A binder to this site on the DUF1828 domain-containing protein of Lactobacillus hominis faces a mixed chemical problem. Aromatic and aliphatic side chains lie on a set of strands, bordered by polar loops and a helix bearing both positive and negative charges. Covering the greasy parts means also accommodating the polar groups beside them.

Target sequence: MFNDSLLNILQASWKKWDNPSVSVKAVNPNEYIVFTDQTNDLNEGIYFYLKTNSDGTYSLSDRVLTVNSVNREIGDFNAIKHEAARIAAQYGILLNNQGEFVNEEVGQLNLSSAMYNFERMLYDVMDYAARNVR

Starting design, an 89-residue minibinder: SVAMLLKFYKAMVRPLAALVDNGESPESIEQLQDDIVIFLQGEPELLKALSKYNTEDELIEFIRNIEEKTEEEIDELVEQIDELIEEYQ

The two are predicted to dock like this:
């Protein structure tokens, strides 16, 4: 069962950045897709996942979709892995051993900025890949 | 906007094909399939735009059976999305 009051909180948090076009959809009891109003260099809408943690923090993830998309549509992600990790780290985001971009244990007061940074990271990584992967 | 909804749909369909091509786990593929179906069923205006080429049932069948689709069939679906994006923006 999806939590409507959490959806309202997430949508209100996202609106702090004067961006009312972001949509949040529940996909599991504690997991949501966050749709941004931005597109990447492949003319695709930028989105990521938000999971609620039992301790009241949040986790953000791309579910490895960036690495898979680069590998299919552009070229070998391994060629840019270290720079992609550096780009992500500038936004406080980890590229883990599974090839997933994650920001774990985000507190509610930091959630809006973390979500905005995740959007920016996804754009920048895809842009770098498009310019530098063969 | 409908163009933006189409761009999100494209952004889910292409990585779904990528998960299959890269041999990702059946569990990961099923999770993305479920997410796409949730997205489609939650966006009536997107379904209306897509109906130029496919019914809701045809789209859900395509997504649910992505592993059985050829590269040509996937490319055709993506081209239909791109044509609609151009129409609606």
């Amino acid at each position: 069962m999806f939590n409507d009051s959490l959806l309202n909180i997430l949508q209100a948090s996202w609106k702090k950045w004067d961006n009312p076009s972001v949509s949040v959809k529940a996909v599991n009891p504690n997991e949501y897709i966050v749709f941004t109003d931005q597109t990447n260099d492949l003319n695709e809408g930028i989105y990521f996942y938000l999971k609620t943690n039992s301790d009241g923090t949040y986790s953000l993830s791309d579910r490895v979709l960036t690495v898979n998309s680069v590998n299919r549509e552009i070229g070998d992600f391994n060629a840019i892995k270290h720079e992609a990790a550096r780009i992500a780290a500038q936004y406080g985001i980890l590229l883990n051993n599974q090839g997933e971009f994650v920001n774990e244990e985000v507190g509610q007061l930091n959630l809006s900025s973390a979500m905005y940074n995740f959007e920016r990271m996804l754009y920048d990584v895809m842009d770098y890949a498009a310019r530098n992967v063969r | 906007s409908v163009a933006m909804l189409l761009k999100f749909y494209k952004a889910m369909v292409r990585p779904l094909a990528a998960l299959v091509d890269n041999g990702e786990s059946p569990e990961s593929i099923e999770q993305l399939q479920d997410d796409i179906v949730i997205f489609l069923q939650g966006e009536p205006e997107l379904l209306k735009a897509l109906s130029k080429y496919n019914t809701e049932d045809e789209l859900i069948e395509f997504i649910r059976n992505i592993e059985e689709k050829t590269e040509e069939e996937i490319d055709e679906l993506v081209e239909q999305i791109d044509e609609l994006i151009e129409e609606y923006q």

The binder's first helix ran past the target's loops and Y47 to the helix carrying L65, N68 and R72, while its second helix lay against the strands. Each variant carried one binder mutation, made on the running best and compared with it. All structures and binding effects here are model predictions, and experiments might show something different.

## Variant 1: F8L

F8, in the binder's first helix, rested against the target's F35, G45 and Y47. Replacing it with leucine was expected to leave affinity about the same, and the starting design remained the running best. Leucine reached the same residues, and binder A11 gained a contact with target G45. The aromatic ring appeared to be dispensable.

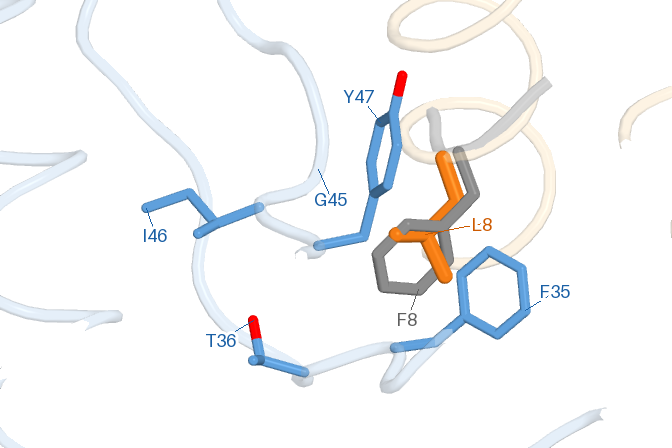
F8L beside target F35, G45 and Y47, with the old side chain in gray, the new one in orange and target residues in blue. Here and below, any dashes link polar atoms that lie close in one sampled model; only those that persist from model to model count as bonds in the text.

## Variant 2: L19S

Farther along the first helix, L19 lay against L65 and N68 of the target helix. Serine here was expected to reduce affinity greatly, and it was dropped. The short side chain lost L65 and only grazed N68. Leucine probably supplied a nonpolar cover for this patch that a small hydroxyl group could not.

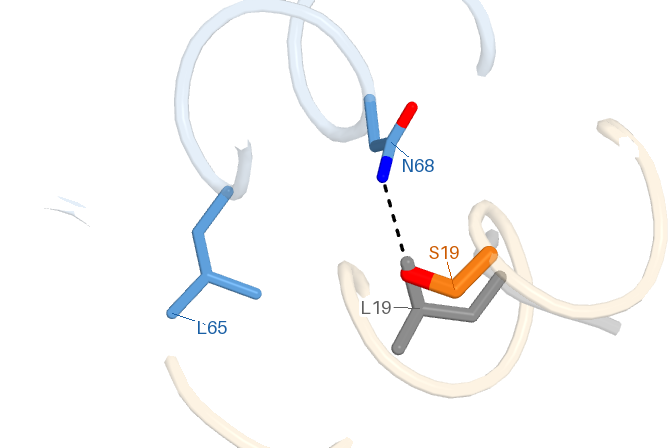
L19S with target L65 and N68.

## Variant 3: D35S

D35, in the binder's second helix, touched the target's V27, I33 and Y49, hydrogen-bonded to Y49 and formed a salt bridge with R63. The mutation to serine was expected to reduce affinity and was not kept. Only the hydrogen bond to Y49 survived, which suggested that it could not stand in for the charge pairing and snug fit of aspartate.

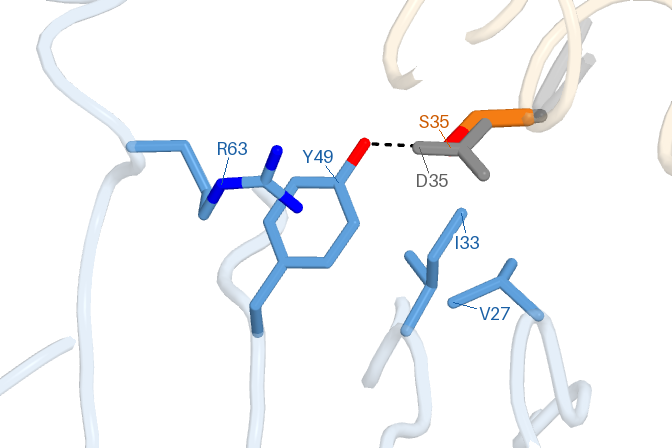
D35S with target V27, I33, Y49 and R63.

## Variant 4: L32W

The binder's L32, also in the second helix, leaned on target L65. A reduction in affinity was expected with tryptophan, so leucine stayed. The indole reached both R63 and L65 on the target, but binder A17 and D21 lost their contacts with target R72, and binder L19 lost target N68. The extra bulk may have nudged the neighboring helix out of place.

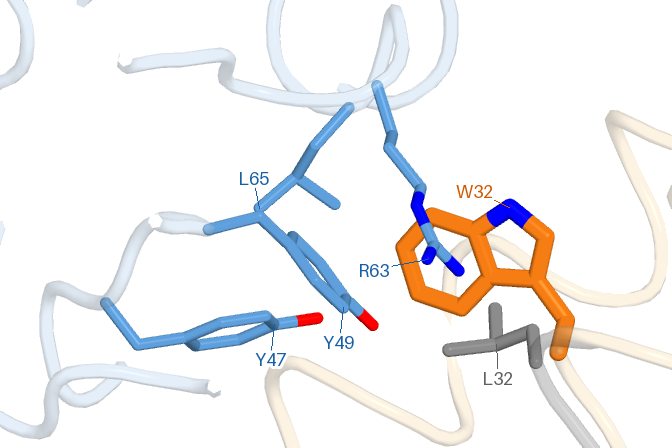
L32W with target Y47, Y49, R63 and L65.

## Variant 5: L19W

Tryptophan replaced the binder leucine that covered target L65 and N68. This variant was expected to bind with reduced affinity and was set aside. W19 touched N68 but not L65, while binder A17 and A18 lost contact with target R72 and N68, respectively. Since serine had also given up L65, the position seemed to need a nonpolar group of about leucine's size and shape.

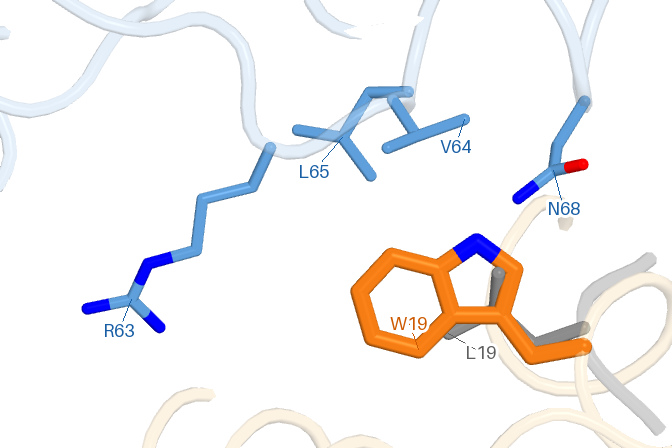
L19W with target R63, V64, L65 and N68.

## Variant 6: F39W

F39, in the binder's second helix, sat against the target's K25 and F35. Enlarging it to tryptophan was expected to reduce affinity, and the running best stood. The new ring kept both partners and binder M12 gained target I33, but binder E43 lost its contact and salt bridge with K25. That disruption probably outweighed any benefit from the larger ring.

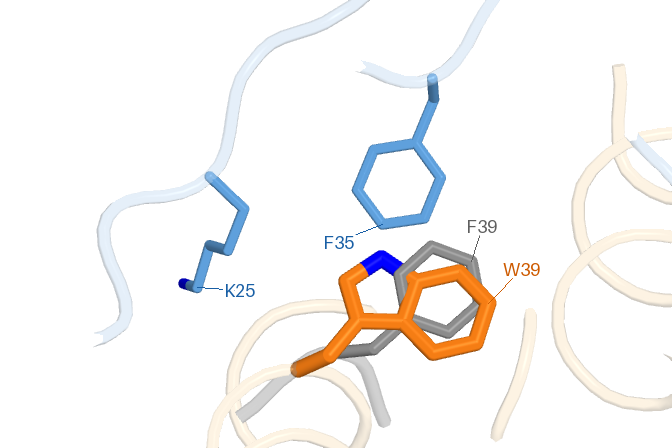
F39W with target K25 and F35.

## Variant 7: K10G

K10, in the binder's first helix, hydrogen-bonded to the backbone of target L42 and lay along E44. With glycine, affinity was expected to be essentially unchanged, and the mutation was not adopted. The position no longer made a steady contact, and binder R14 lost its salt bridge to target E73. These interactions apparently added little, as is common for polar contacts that compete with water.

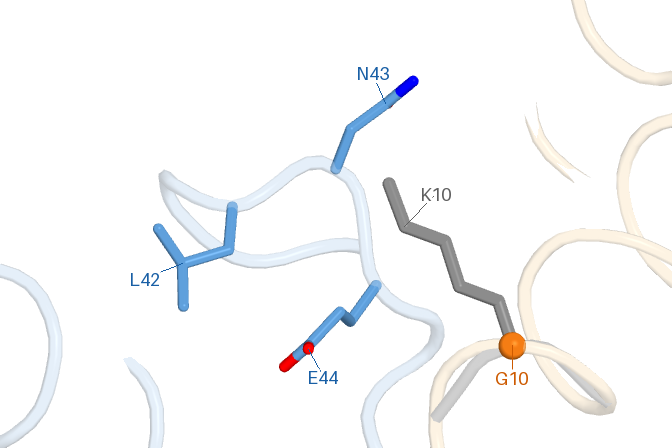
K10G with target L42, N43 and E44.

## Variant 8: D34N

D34, in the binder's second helix, had no steady contact with the target. Its conversion to asparagine was expected to enhance affinity, and this variant became the running best. N34 made no steady contact either, so the contacts did not explain the gain. Removing a negative charge from an acidic helix may have helped indirectly.

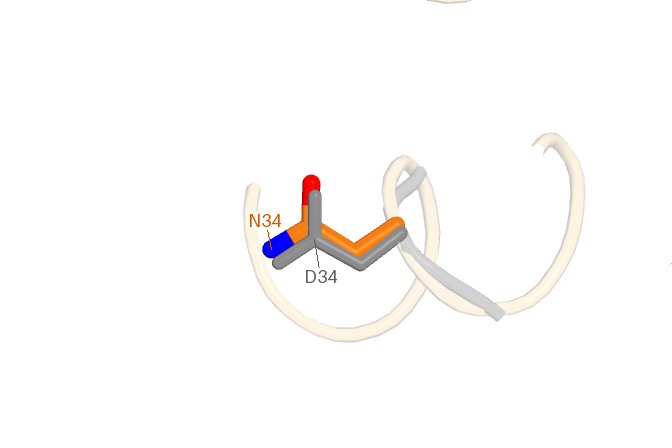
D34N, with no target residue close enough to be drawn.

## Variant 9: D35G

On the D34N background, glycine replaced the binder aspartate that engaged target V27, I33, Y49 and R63. The expected effect was reduced affinity, and D35 was retained. Glycine merely brushed V27 and I33. Binder L19, S28 and Q31 found new contacts with target V64, R63 and N28, respectively, but binder A18 and D21 lost target R72, and binder E24 lost target N68. Without the aspartate, the binder seemed to settle differently across the site.

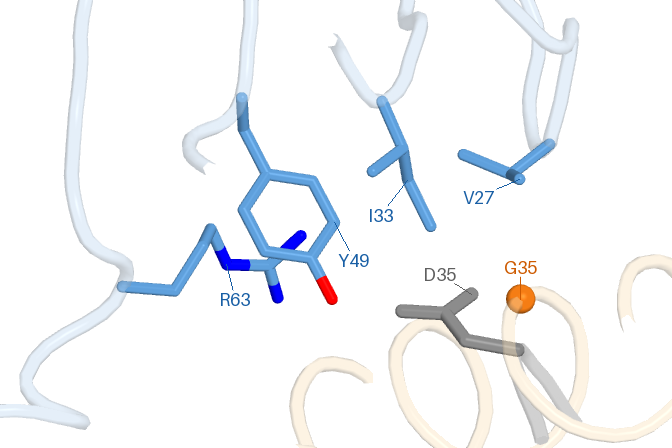
D35G with target V27, I33, Y49 and R63.

## Variant 10: N22A

N22, at the end of the binder's first helix, hydrogen-bonded to target N68. Alanine was expected to reduce affinity and went no further. Its methyl group scarcely reached N68 and could not hydrogen-bond, so the pairing of the two amides probably helped secure this end of the helix.

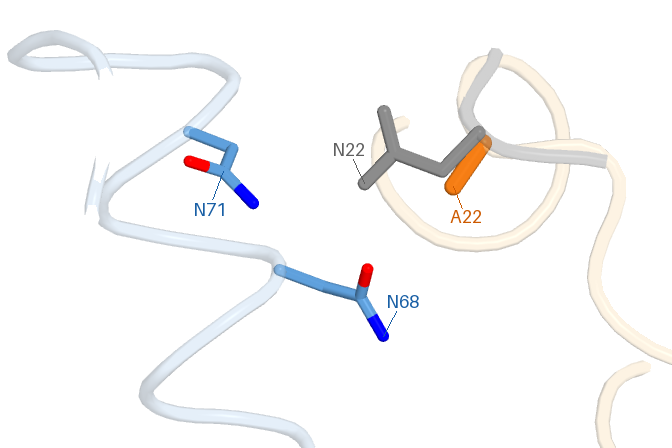
N22A with target N68 and N71.

## Variant 11: M4N

Near the start of the first helix, binder M4 lay on the target loop at D37 and T39. Affinity was expected to fall with asparagine, and methionine stayed. N4 made no steady contact, and binder F39 lost target K25. The shorter side chain probably lacked the reach to rest on the loop.

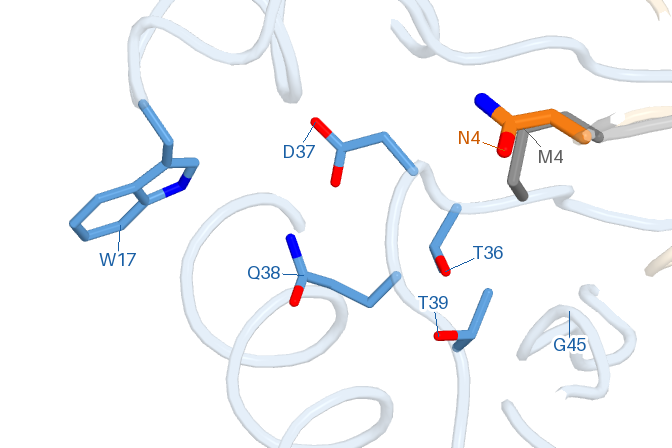
M4N with target T36, D37, Q38 and T39.

## Variant 12: F8N

In the running best, binder F8 touched the target's F35, T36, G45 and Y47. Asparagine in its place was expected to enhance affinity, making D34N+F8N the running best. N8 kept only F35, and binder F39 lost target K25, so added contact could not account for the result. A small amide may have suited the polar backbone of the adjacent loop better than a hydrophobic group, although no new hydrogen bond appeared.

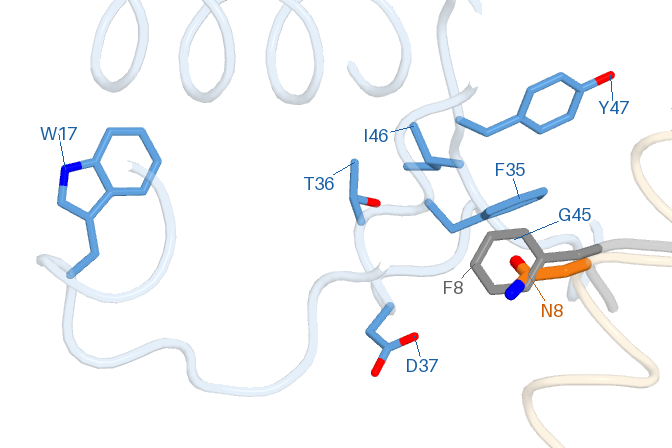
F8N with target F35, T36, G45 and Y47.

## Variant 13: E71I

Binder E71, in the fifth helix, had formed a salt bridge with target R72 in the starting design but by now only skimmed it. No appreciable change in affinity was expected from isoleucine, and the running best was unaltered. I71 was just as marginal a neighbor of R72, suggesting that neither charge nor hydrophobicity mattered much at this edge.

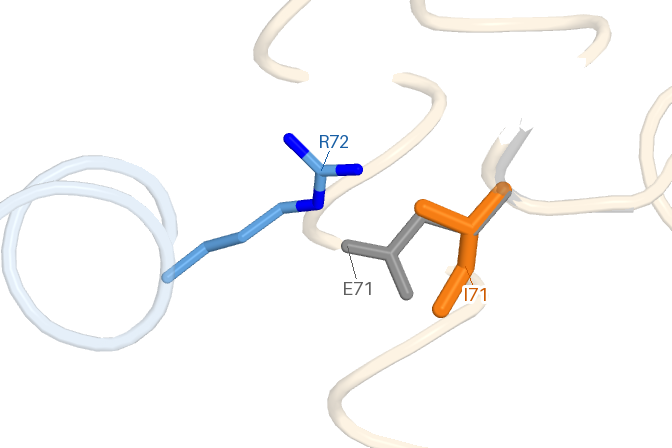
E71I with target R72.

## Variant 14: L32A

Binder L32 made only glancing contact with target Y49 and L65 in the running best. Trimming it to alanine was expected to reduce affinity, and the mutation was discarded. A32 had no steady target contact, though binder Q31 gained a hydrogen bond to target N28 and a contact with R63. With both a larger and a smaller residue disfavored, leucine may have served as a spacer that positioned the binder's helices.

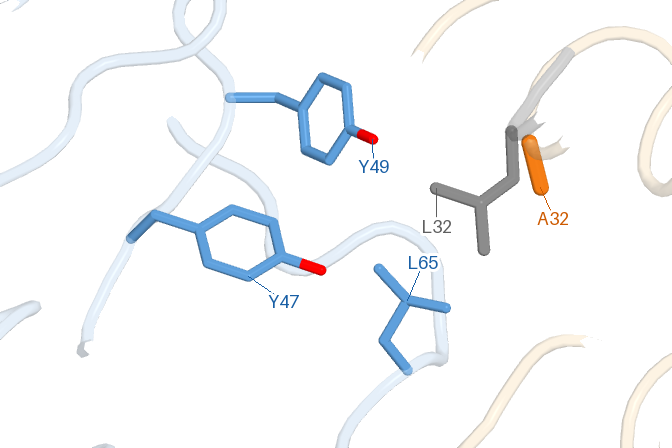
L32A with target Y47, Y49 and L65.

## Variant 15: N8L

Binder N8, which touched only target F35, was changed to leucine. This was expected to reduce affinity, so asparagine remained. Leucine contacted target F35 and G45, and binder Q31 gained target R63, yet the extra contact did not help. The result agreed with leucine's earlier equivalence to phenylalanine and supported a preference for a small polar residue here.

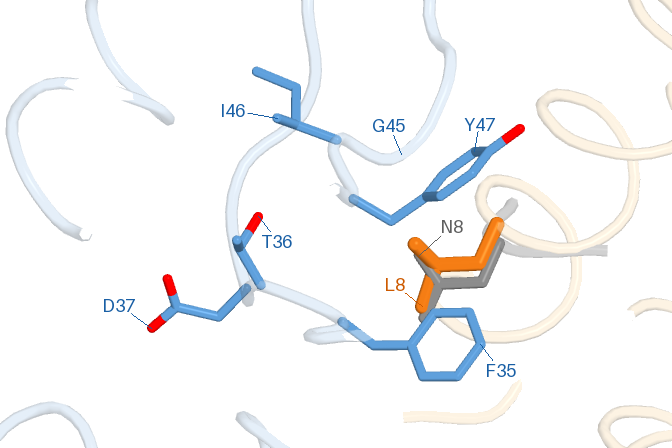
N8L with target F35, G45 and Y47.

## Variant 16: D35E

Glutamate lengthened binder D35 by a methylene while preserving the charge that faced target Y49 and R63. Reduced affinity was expected, and the variant was not carried forward. E35 kept the hydrogen bond, the salt bridge and the contact with target V27, and binder Q31 gained R63. However, E35 lost target I33, and binder I38 lost V27. Taken with serine and glycine, this implied that the site needed aspartate's compact fit and that charge alone was insufficient.

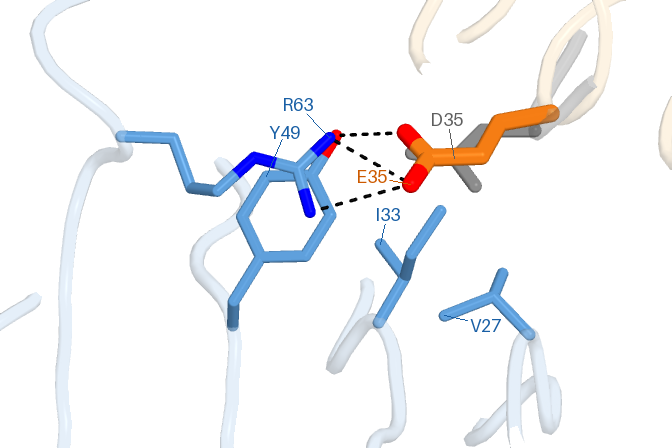
D35E with target V27, I33, Y49 and R63.

## Variant 17: P15D

P15, midway along the binder's first helix, rested on target L65. Aspartate was expected to enhance affinity, and D34N+F8N+P15D took over as the running best. D15 kept L65 while also touching and hydrogen-bonding to target Y47, whose hydrogen bond to the backbone of binder A11 disappeared. A carboxylate was plausibly the better partner for the tyrosine hydroxyl, and removing a mid-helix proline may also have regularized the backbone.

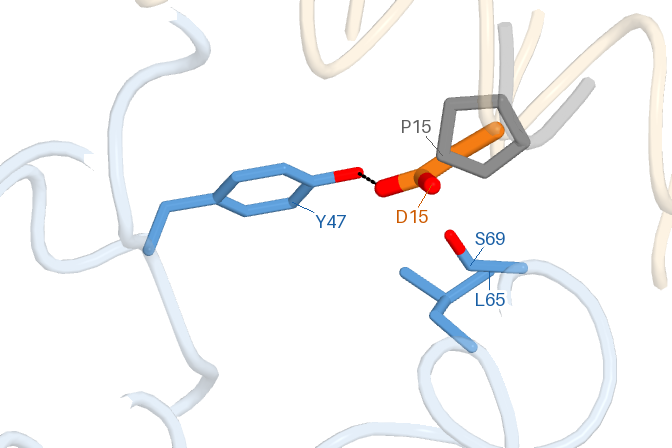
P15D with target Y47, L65 and S69.

## Variant 18: M4K

In the running best, binder M4 touched the target's S21, D37 and T39. Lysine was expected to leave affinity roughly level and was not taken up. K4 lost S21 and T39 but lay against D37 and hydrogen-bonded to the backbone of target T36, while binder Q31 gained a hydrogen bond to target R63. Given the loss with asparagine, length seemed more important here than charge.

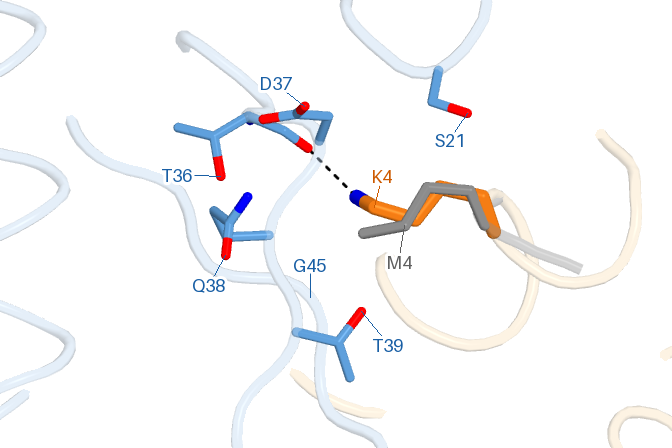
M4K with target S21, T36, D37 and T39.

## The resulting design

The overall best was variant 17, carrying D34N+F8N+P15D. It had a confidently predicted interface and was expected to show greatly enhanced affinity over the starting design.

Final sequence: SVAMLLKNYKAMVRDLAALVDNGESPESIEQLQNDIVIFLQGEPELLKALSKYNTEDELIEFIRNIEEKTEEEIDELVEQIDELIEEYQ

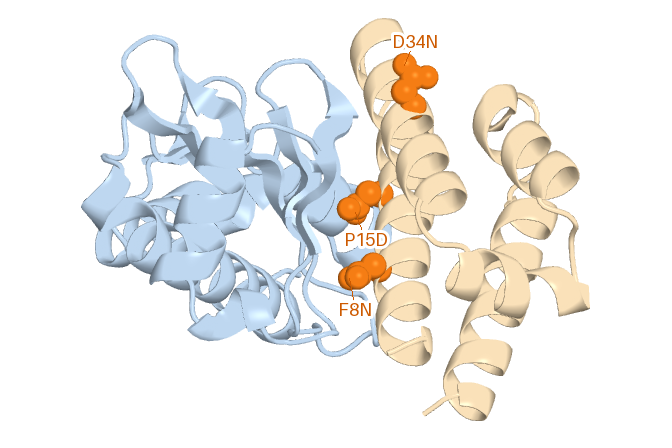
The whole final complex, with the target in pale blue, the binder in pale orange and side chains that differ from the start as orange spheres.

## What this target wants

The predictions favored close fit over bulk. Binder L19, covering target L65 and N68, was the position where a mutation cost most. It needed a medium-sized hydrophobic side chain, as did nearby position 32. On the strands, aspartate at binder position 35 suited target V27, I33, Y49 and R63 better than any replacement tried, and phenylalanine at binder position 39 was preferred to tryptophan beside target F35.

Along the binder's first helix, the predictions favored a long side chain at position 4 to reach the target's D37 loop, a small amide at 8, aspartate at 15 to pair with target Y47, and asparagine at 22 to pair with target N68. Neutral asparagine was preferred at binder position 34 despite making no steady contact, while positions 10 and 71 tolerated the substitutions tried.

The changes to avoid, on these predictions, were tryptophan at binder positions 19, 32 or 39, trimming the side chains at 4, 19, 22, 32 or 35, lengthening the acid at 35, and returning a hydrophobic residue to position 8.